The starting design is an antibody Fv that sits against a helix of YozA, from Chloroflexota, and reaches the neighbouring loops. All structures and binding effects here are computed rather than measured, and may be mistaken.

Target: MMVKEEVNPNLSFEDAERMATTFKGLADPTRLKILAVLLQGDACVSELAERVQISQSAVSHQLRLLRHLRFVSARREGQQIIYHIDDEHIEDLFMQAYAHGKHMESVAEER

Starting design: VH: EVQLQESGPSLVKPSQTLSLTCSVTGDVSRLGEWSWIRKFPGNKLEYMGYIDSDGDALYHPSLKSRISITRDTSKNQHYLQLSSVTTEDTATYYCANRRLSYWGEGTLVTVSA VL: DIVLTQSPATLSVTPGDSVSLSCRASQSVSIFLHWYQQKSHESPRLLIKYATILVSGIPSRFSGSGSGTDFTLSINSVETEDFGMYFCQQSHNPHLTFGGGTKLEIK

The predicted pose of the binder on its target:
């Protein structure tokens, strides 16, 4: 892997804590399902609830956490609040985790 | 909506430096990393490199000795410089975001004596 | 560099035909393969990301499949607006590469 600058081989405690918080934010199947829907297009709470198959109150709770962790952002569009992935790095993290899980599934199913 | 527009000279002489500007307008709140791509005659696309949100650049190894990508965040602009050009650098040059989902209109640069 | 080989180089079809375009990578790129359309005098337009995910606003007649080294872009019932160039692109490593393209043209 090519990097733009030298990587500090001794990860600081502060950097490790920030990284750990990011991974903890992704470590929930419901939050991952919400992110998966948002990767396909911006959505409001009711659309997310329908696609993820949970209540709107549960989606709203998860969105509040995702916003706090800066995984998603919101904008107002008329009377609705529309949610979207916060930046390109969050998409990268999700897709790498997804790709790893697909690899694990393929290995388990080989006979 | 995000819009990108390339600008710069359309004709450059061999051995000179090609310099291009990418101007970005619209809602860039989700974007902070910018790429340059070129398309040669014959439809061959080449990824040249990108500049990240910290201002650090990553370049294609074949261009590394001749390429510079820089930015001015106060102007929402980023720049390409390619030194010591030859006729083989004749191409349409595009700027884009890092993930290549938003592209500029492209600008043809001809390198000719 | 990861080489992406697209075939065929040119595909001549009549509107209404269904077609498949191939992209083969010289080494595994997992799911990190993307498809672009470029019509004459236009910039490339992202159609499919991560091999199978249709980009918002792209017609549902487009679909993508594959992983690893073999990828396919399918167009179900080609429309006149679909003629042009199609490129695959990998992002498995930071040295992004493109395929040589497939020209979809009217028969």

HC and LC mark the binder's heavy and light chains, each numbered sequentially. HC Arg98 and Arg99 face an acidic patch of target Glu88, Glu91 and Asp92, while HC Arg30 reaches target Asp42 and His84. Further along the helix, LC Ile31, Phe32 and Tyr50 cover a largely nonpolar surface around target Met95 and Ala99.

The first design changes HC leucine 31 to phenylalanine and LC proline 94 to serine. The leucine rests against target Glu88; the proline has no stable contact. Computed binding is essentially unchanged, and the parent sequence stays. The phenylalanine takes over the same packing and the serine remains free. Elsewhere, gained and lost polar contacts may offset each other.

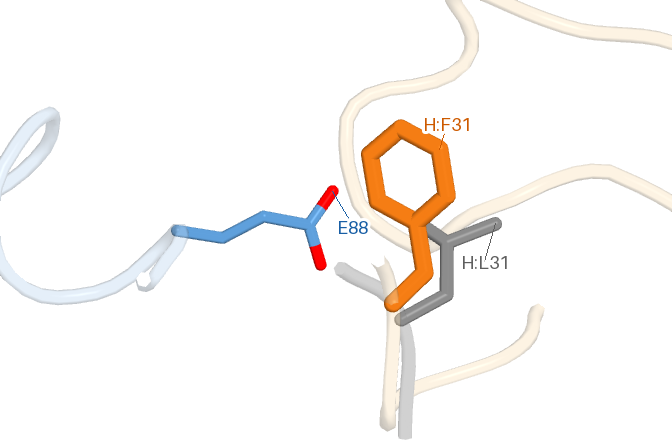
HC leucine 31 to phenylalanine beside target Glu88, with the old side chain gray, the new one orange and target residues blue. Dashes in these pictures mark polar contacts in a single prediction; a bond that most other predictions lack is treated as absent in the text.

Next come HC leucine 31 to proline and LC phenylalanine 32 to tyrosine. The leucine meets target Glu88, and the phenylalanine covers target Met95, Gln96 and Ala99. The design scores far below the parent. No reliable placement emerges; proline may distort its loop, or the added hydroxyl may be hard to bury.

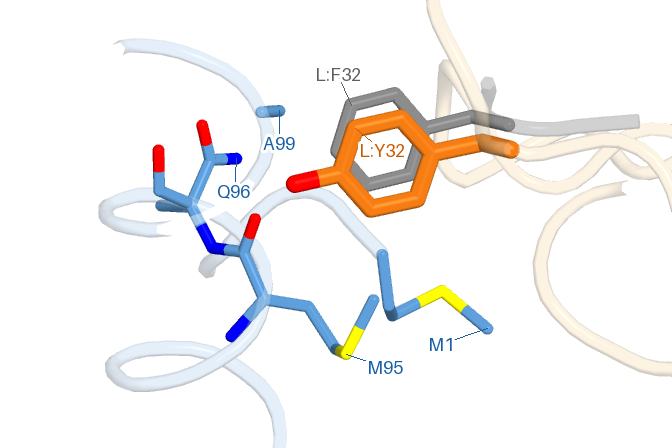
LC phenylalanine 32 to tyrosine, with target Met1, Met95, Gln96 and Ala99.

HC aspartate 56 to lysine is paired with HC arginine 99 to asparagine. The aspartate has no lasting partner, whereas the arginine hydrogen-bonds to target Glu88 and forms salt bridges with Glu91 and Asp92. Predicted binding holds about level. Asparagine keeps a backbone hydrogen bond and packing at Glu88, and lysine finds no partner, suggesting that those salt bridges contribute little overall.

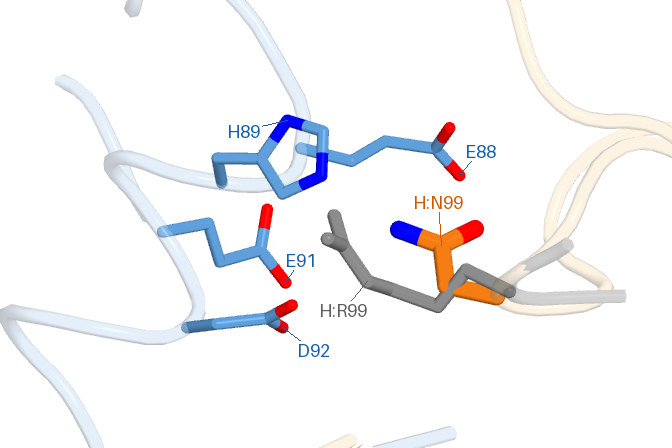
HC arginine 99 to asparagine, with target Glu88, His89, Glu91 and Asp92.

A single mutation, HC arginine 99 to leucine, replaces the same salt-bridging residue. The modelled interaction gets stronger, and this becomes the parent sequence. Leucine lies against target Glu88 and Glu91 and keeps the backbone bond to Glu88, while HC Arg98 gains one of its own. Leucine probably covers the glutamates' hydrocarbon stems without the cost of stripping water from arginine's charge.

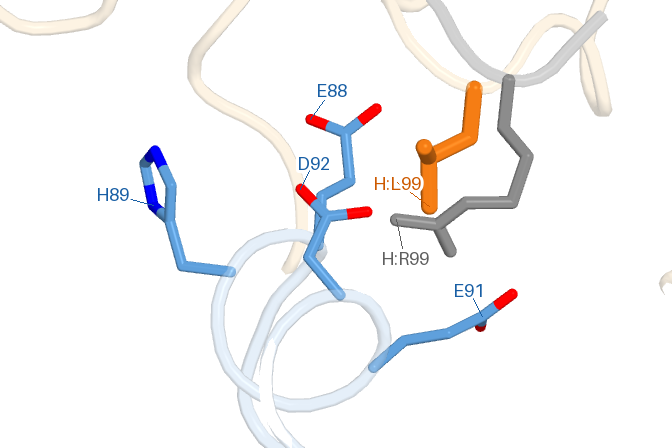
HC arginine 99 to leucine, with target Glu88, His89, Glu91 and Asp92.

The next design takes HC serine 53 to threonine and HC arginine 98 to alanine. The serine grazes target His89; the arginine bonds to target Glu88 through its backbone and pairs with Asp92. Computed binding goes down sharply, leaving no dependable pose. Losing the salt bridge is the likelier cause, though neither mutation is tested alone.

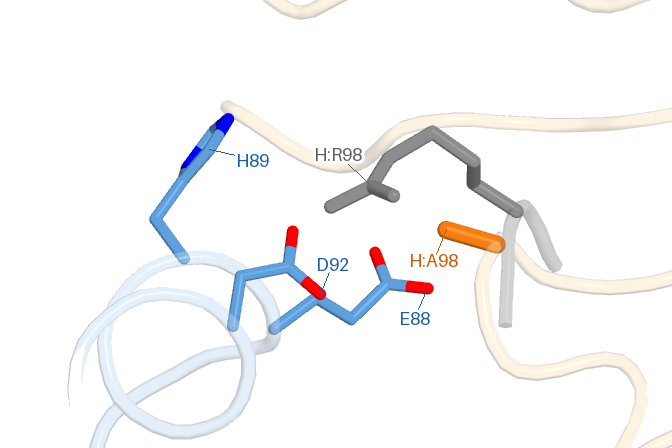
HC arginine 98 to alanine, overlaid on the parent's pose, with target Glu88, His89 and Asp92.

LC isoleucine 31 to arginine alters a side chain nestled against target Tyr98 and Ala99. The design is predicted to bind far worse. Its position on the target is unresolved, but a long, charged residue plausibly fits this nonpolar patch poorly.

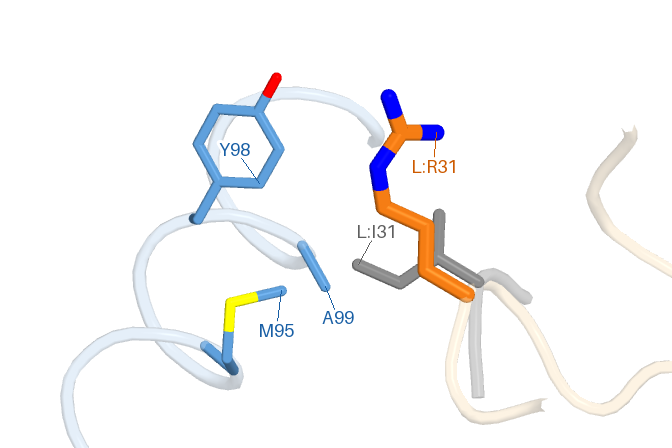
LC isoleucine 31 to arginine, with target Met95, Tyr98 and Ala99.

LC isoleucine 31 to threonine revisits that contact, alongside LC leucine 54 to serine, where the leucine skims target Gln40. This design is inferior by the score. Serine still skims Gln40, but threonine only brushes target Met95 and Ala99. The smaller, more polar residue at LC 31 probably gives up useful packing.

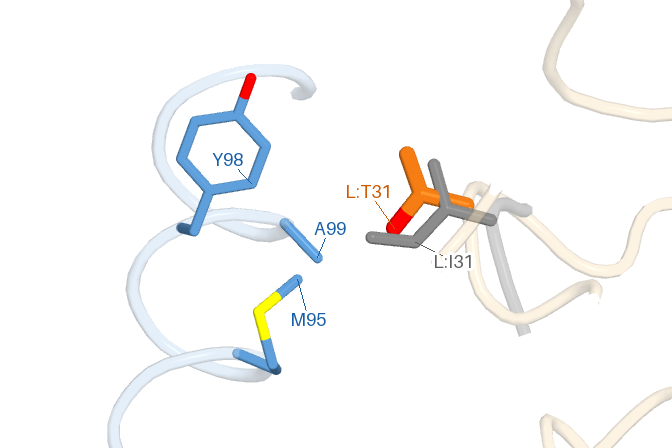
LC isoleucine 31 to threonine, with target Met95, Tyr98 and Ala99.

HC glutamate 33 to serine comes with HC aspartate 54 to lysine. The glutamate leans on target His89 and hydrogen-bonds to it; the aspartate has no persistent contact. The modelled interaction weakens. Serine makes only a glancing contact with target Glu88 and lysine stays free, so the missing histidine bond may explain the drop.

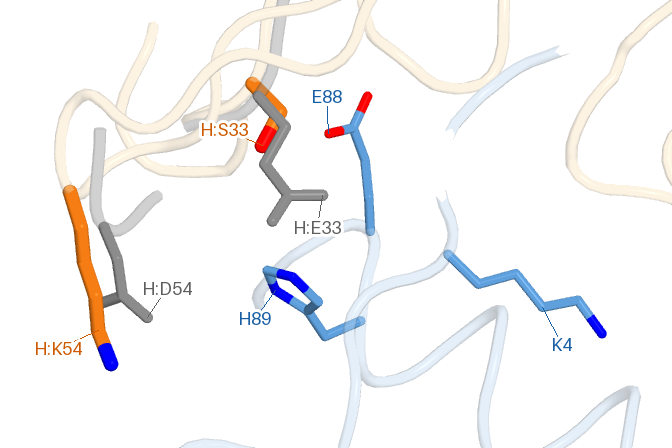
HC glutamate 33 to serine and aspartate 54 to lysine, with target Lys4, Glu88 and His89.

Two aromatic residues change together: LC phenylalanine 32 to leucine and LC tyrosine 50 to arginine. Both rings lie on target Met95, and the tyrosine also hydrogen-bonds to target Glu91. The result scores far below the parent and cannot be placed with confidence. Aromatic cover of the methionine may matter more than another positive charge near the acids.

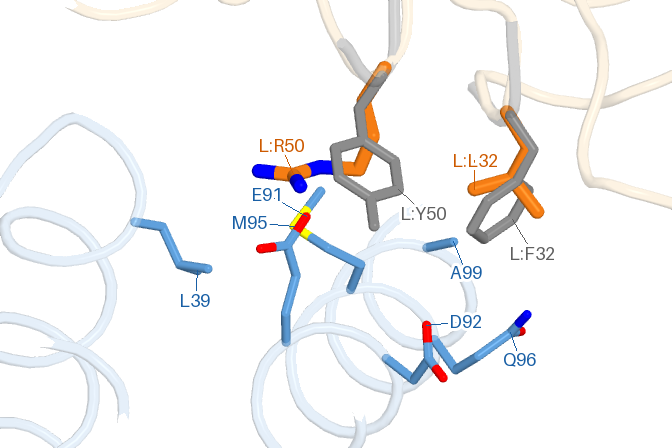
LC tyrosine 50 to arginine and phenylalanine 32 to leucine, overlaid on the parent's pose, with target Glu91, Met95, Gln96 and Ala99.

HC leucine 99 to arginine restores the starting residue, together with LC proline 94 to tyrosine. The leucine covers target Glu88 and Glu91; the proline is unengaged. Computed binding goes down. The salt bridges return, but HC Arg98 loses its backbone bond to Glu88, and tyrosine adds no stable contact. This fits the earlier preference for leucine.

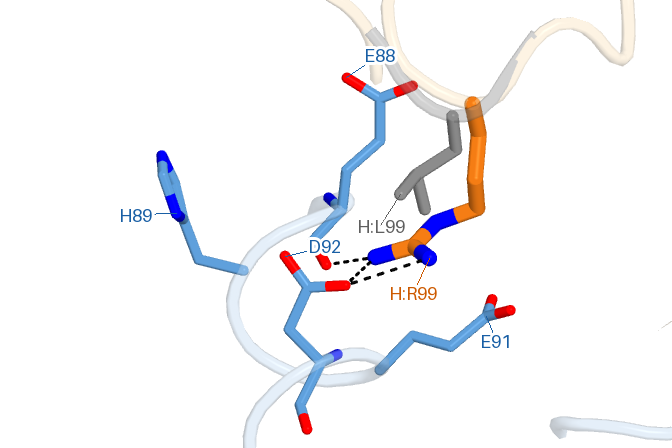
HC leucine 99 to arginine, with target Glu88, His89, Glu91 and Asp92.

Another design combines HC tyrosine 59 to phenylalanine with HC arginine 98 to asparagine. The tyrosine has no regular target partner, while the arginine pairs with target Asp92. Predicted binding is much worse, and the pose is uncertain. Like alanine, asparagine lacks arginine's reach and charge, which again points to that salt bridge.

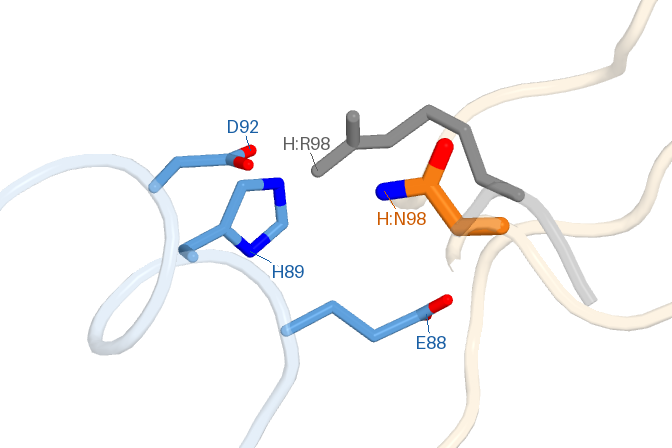
HC arginine 98 to asparagine, overlaid on the parent's pose, with target Glu88, His89 and Asp92.

LC proline 94 to tryptophan and LC histidine 95 to isoleucine change an unengaged proline and a histidine that just reaches target Met1. The design scores level with the parent and is not kept. Tryptophan settles against target Met2 while isoleucine loses touch. Contact with this possibly mobile terminus may be worth little.

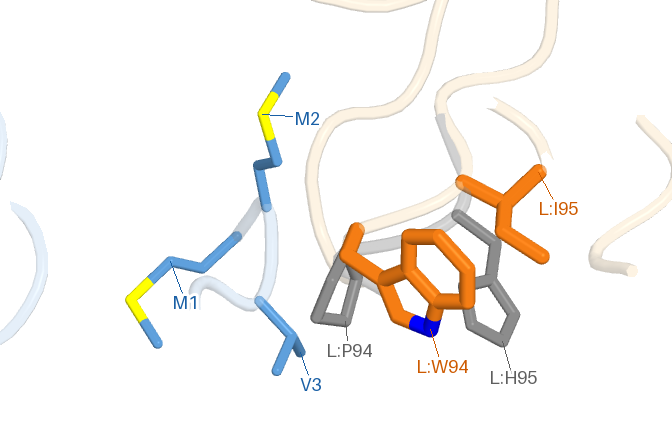
LC proline 94 to tryptophan and histidine 95 to isoleucine, with target Met1, Met2 and Val3.

HC glutamate 33 to lysine and HC aspartate 56 to glutamate replace, respectively, the partner of target His89 and a faint contact with target Lys4. The modelled interaction gets much weaker. The His89 hydrogen bond disappears, as do the HC Arg30 bond to target His84 and HC Leu31 packing on target Glu88. The new glutamate meets Lys4 but approaches the like-charged target Glu5. Both loop disturbance and repulsion could contribute.

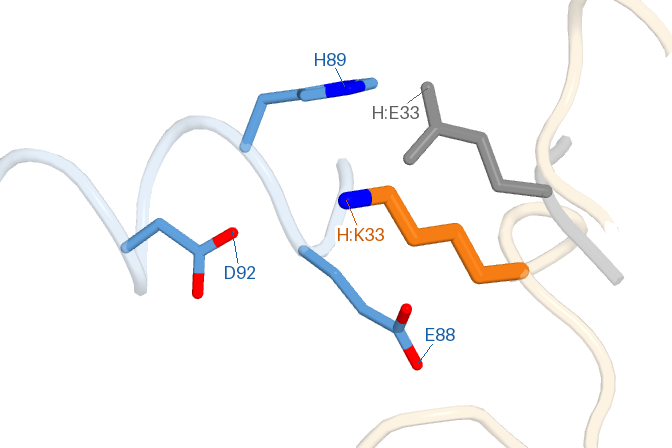
HC glutamate 33 to lysine, with target Glu88, His89 and Asp92.

HC arginine 30 to methionine is combined with LC histidine 95 to isoleucine. The arginine pairs with target Asp42 and hydrogen-bonds to target His84, despite lying near target Arg75; the histidine grazes target Met1. Computed binding falls steeply, with no trustworthy pose. The isoleucine appeared earlier in a neutral design, so suspicion falls on losing arginine's polar contacts.

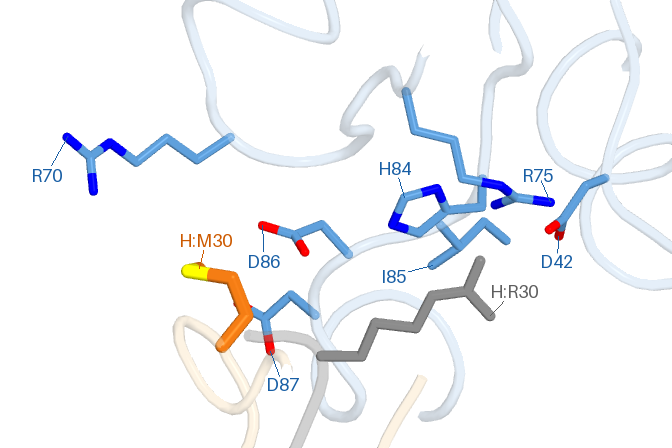
HC arginine 30 to methionine, with target residues including Asp42, Arg75 and His84.

LC leucine 54 to serine now accompanies LC valine 55 to isoleucine. The leucine lightly touches target Gln40, and the valine has no consistent contact. The design is superior by the score and becomes the parent sequence. Both new residues merely brush Gln40, which does not explain the gain. Elsewhere, HC Asp27 and Glu33 gain hydrogen bonds to target His84 and Glu88, respectively, while LC Phe32 loses its packing on target Met95.

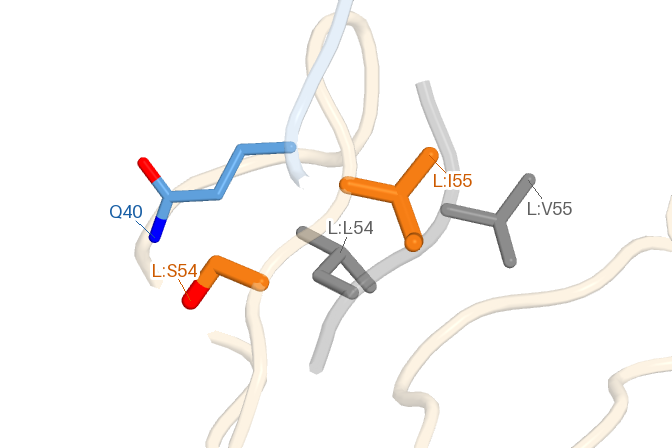
LC leucine 54 to serine and valine 55 to isoleucine, with target Gln40.

HC leucine 31 to phenylalanine is joined by HC glycine 32 to lysine. The leucine rests on target Glu88, which the glycine only grazes. The design is predicted to bind better and is carried forward. Phenylalanine keeps the packing, and lysine just reaches target Asp86. LC Phe32 regains target Met95, HC Leu58 meets target Val3, and HC Arg98 trades its backbone bond to Glu88 for packing; the two recently gained hydrogen bonds go. Positive charge near the acids may help, but neither mutation is isolated.

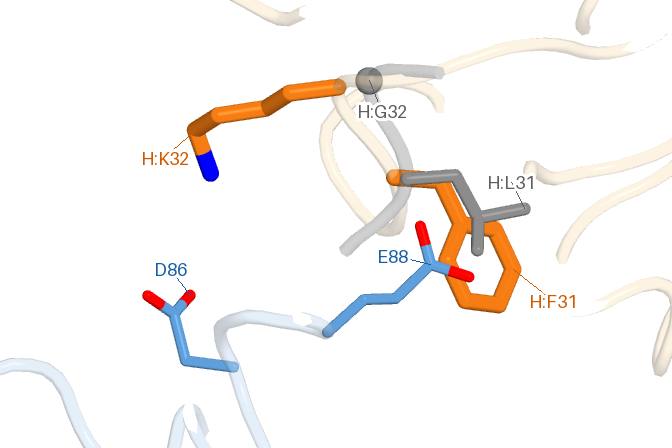
HC leucine 31 to phenylalanine and glycine 32 to lysine, with target Asp86 and Glu88.

This design is the best overall, scoring far above the start with a confidently modelled interface. It carries HC Phe31, Lys32 and Leu99, and LC Ser54 and Ile55.

Final design: VH: EVQLQESGPSLVKPSQTLSLTCSVTGDVSRFKEWSWIRKFPGNKLEYMGYIDSDGDALYHPSLKSRISITRDTSKNQHYLQLSSVTTEDTATYYCANRLLSYWGEGTLVTVSA VL: DIVLTQSPATLSVTPGDSVSLSCRASQSVSIFLHWYQQKSHESPRLLIKYATISISGIPSRFSGSGSGTDFTLSINSVETEDFGMYFCQQSHNPHLTFGGGTKLEIK

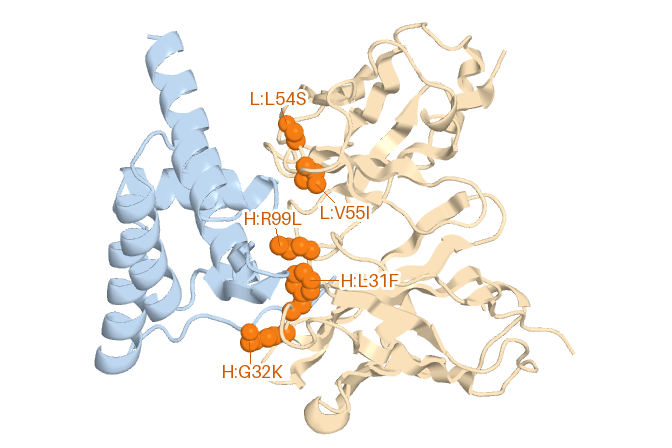
The final complex, with the target pale blue, the binder pale orange and side chains that differ from the start as orange spheres.

Against YozA, the predictions favor specific polar partners: arginine at HC 98 for target Asp92, arginine at HC 30 for target Asp42 and His84, and glutamate at HC 33 for target His89, all inferred from paired mutations. They also favor nonpolar cover, with leucine at HC 99 over target Glu88 and Glu91, isoleucine at LC 31 against target Tyr98 and Ala99, and probably phenylalanine at LC 32 and tyrosine at LC 50 around target Met95. They argue against polar or charged residues at LC 31, possibly proline at HC 31, and choosing arginine simply because acids lie nearby.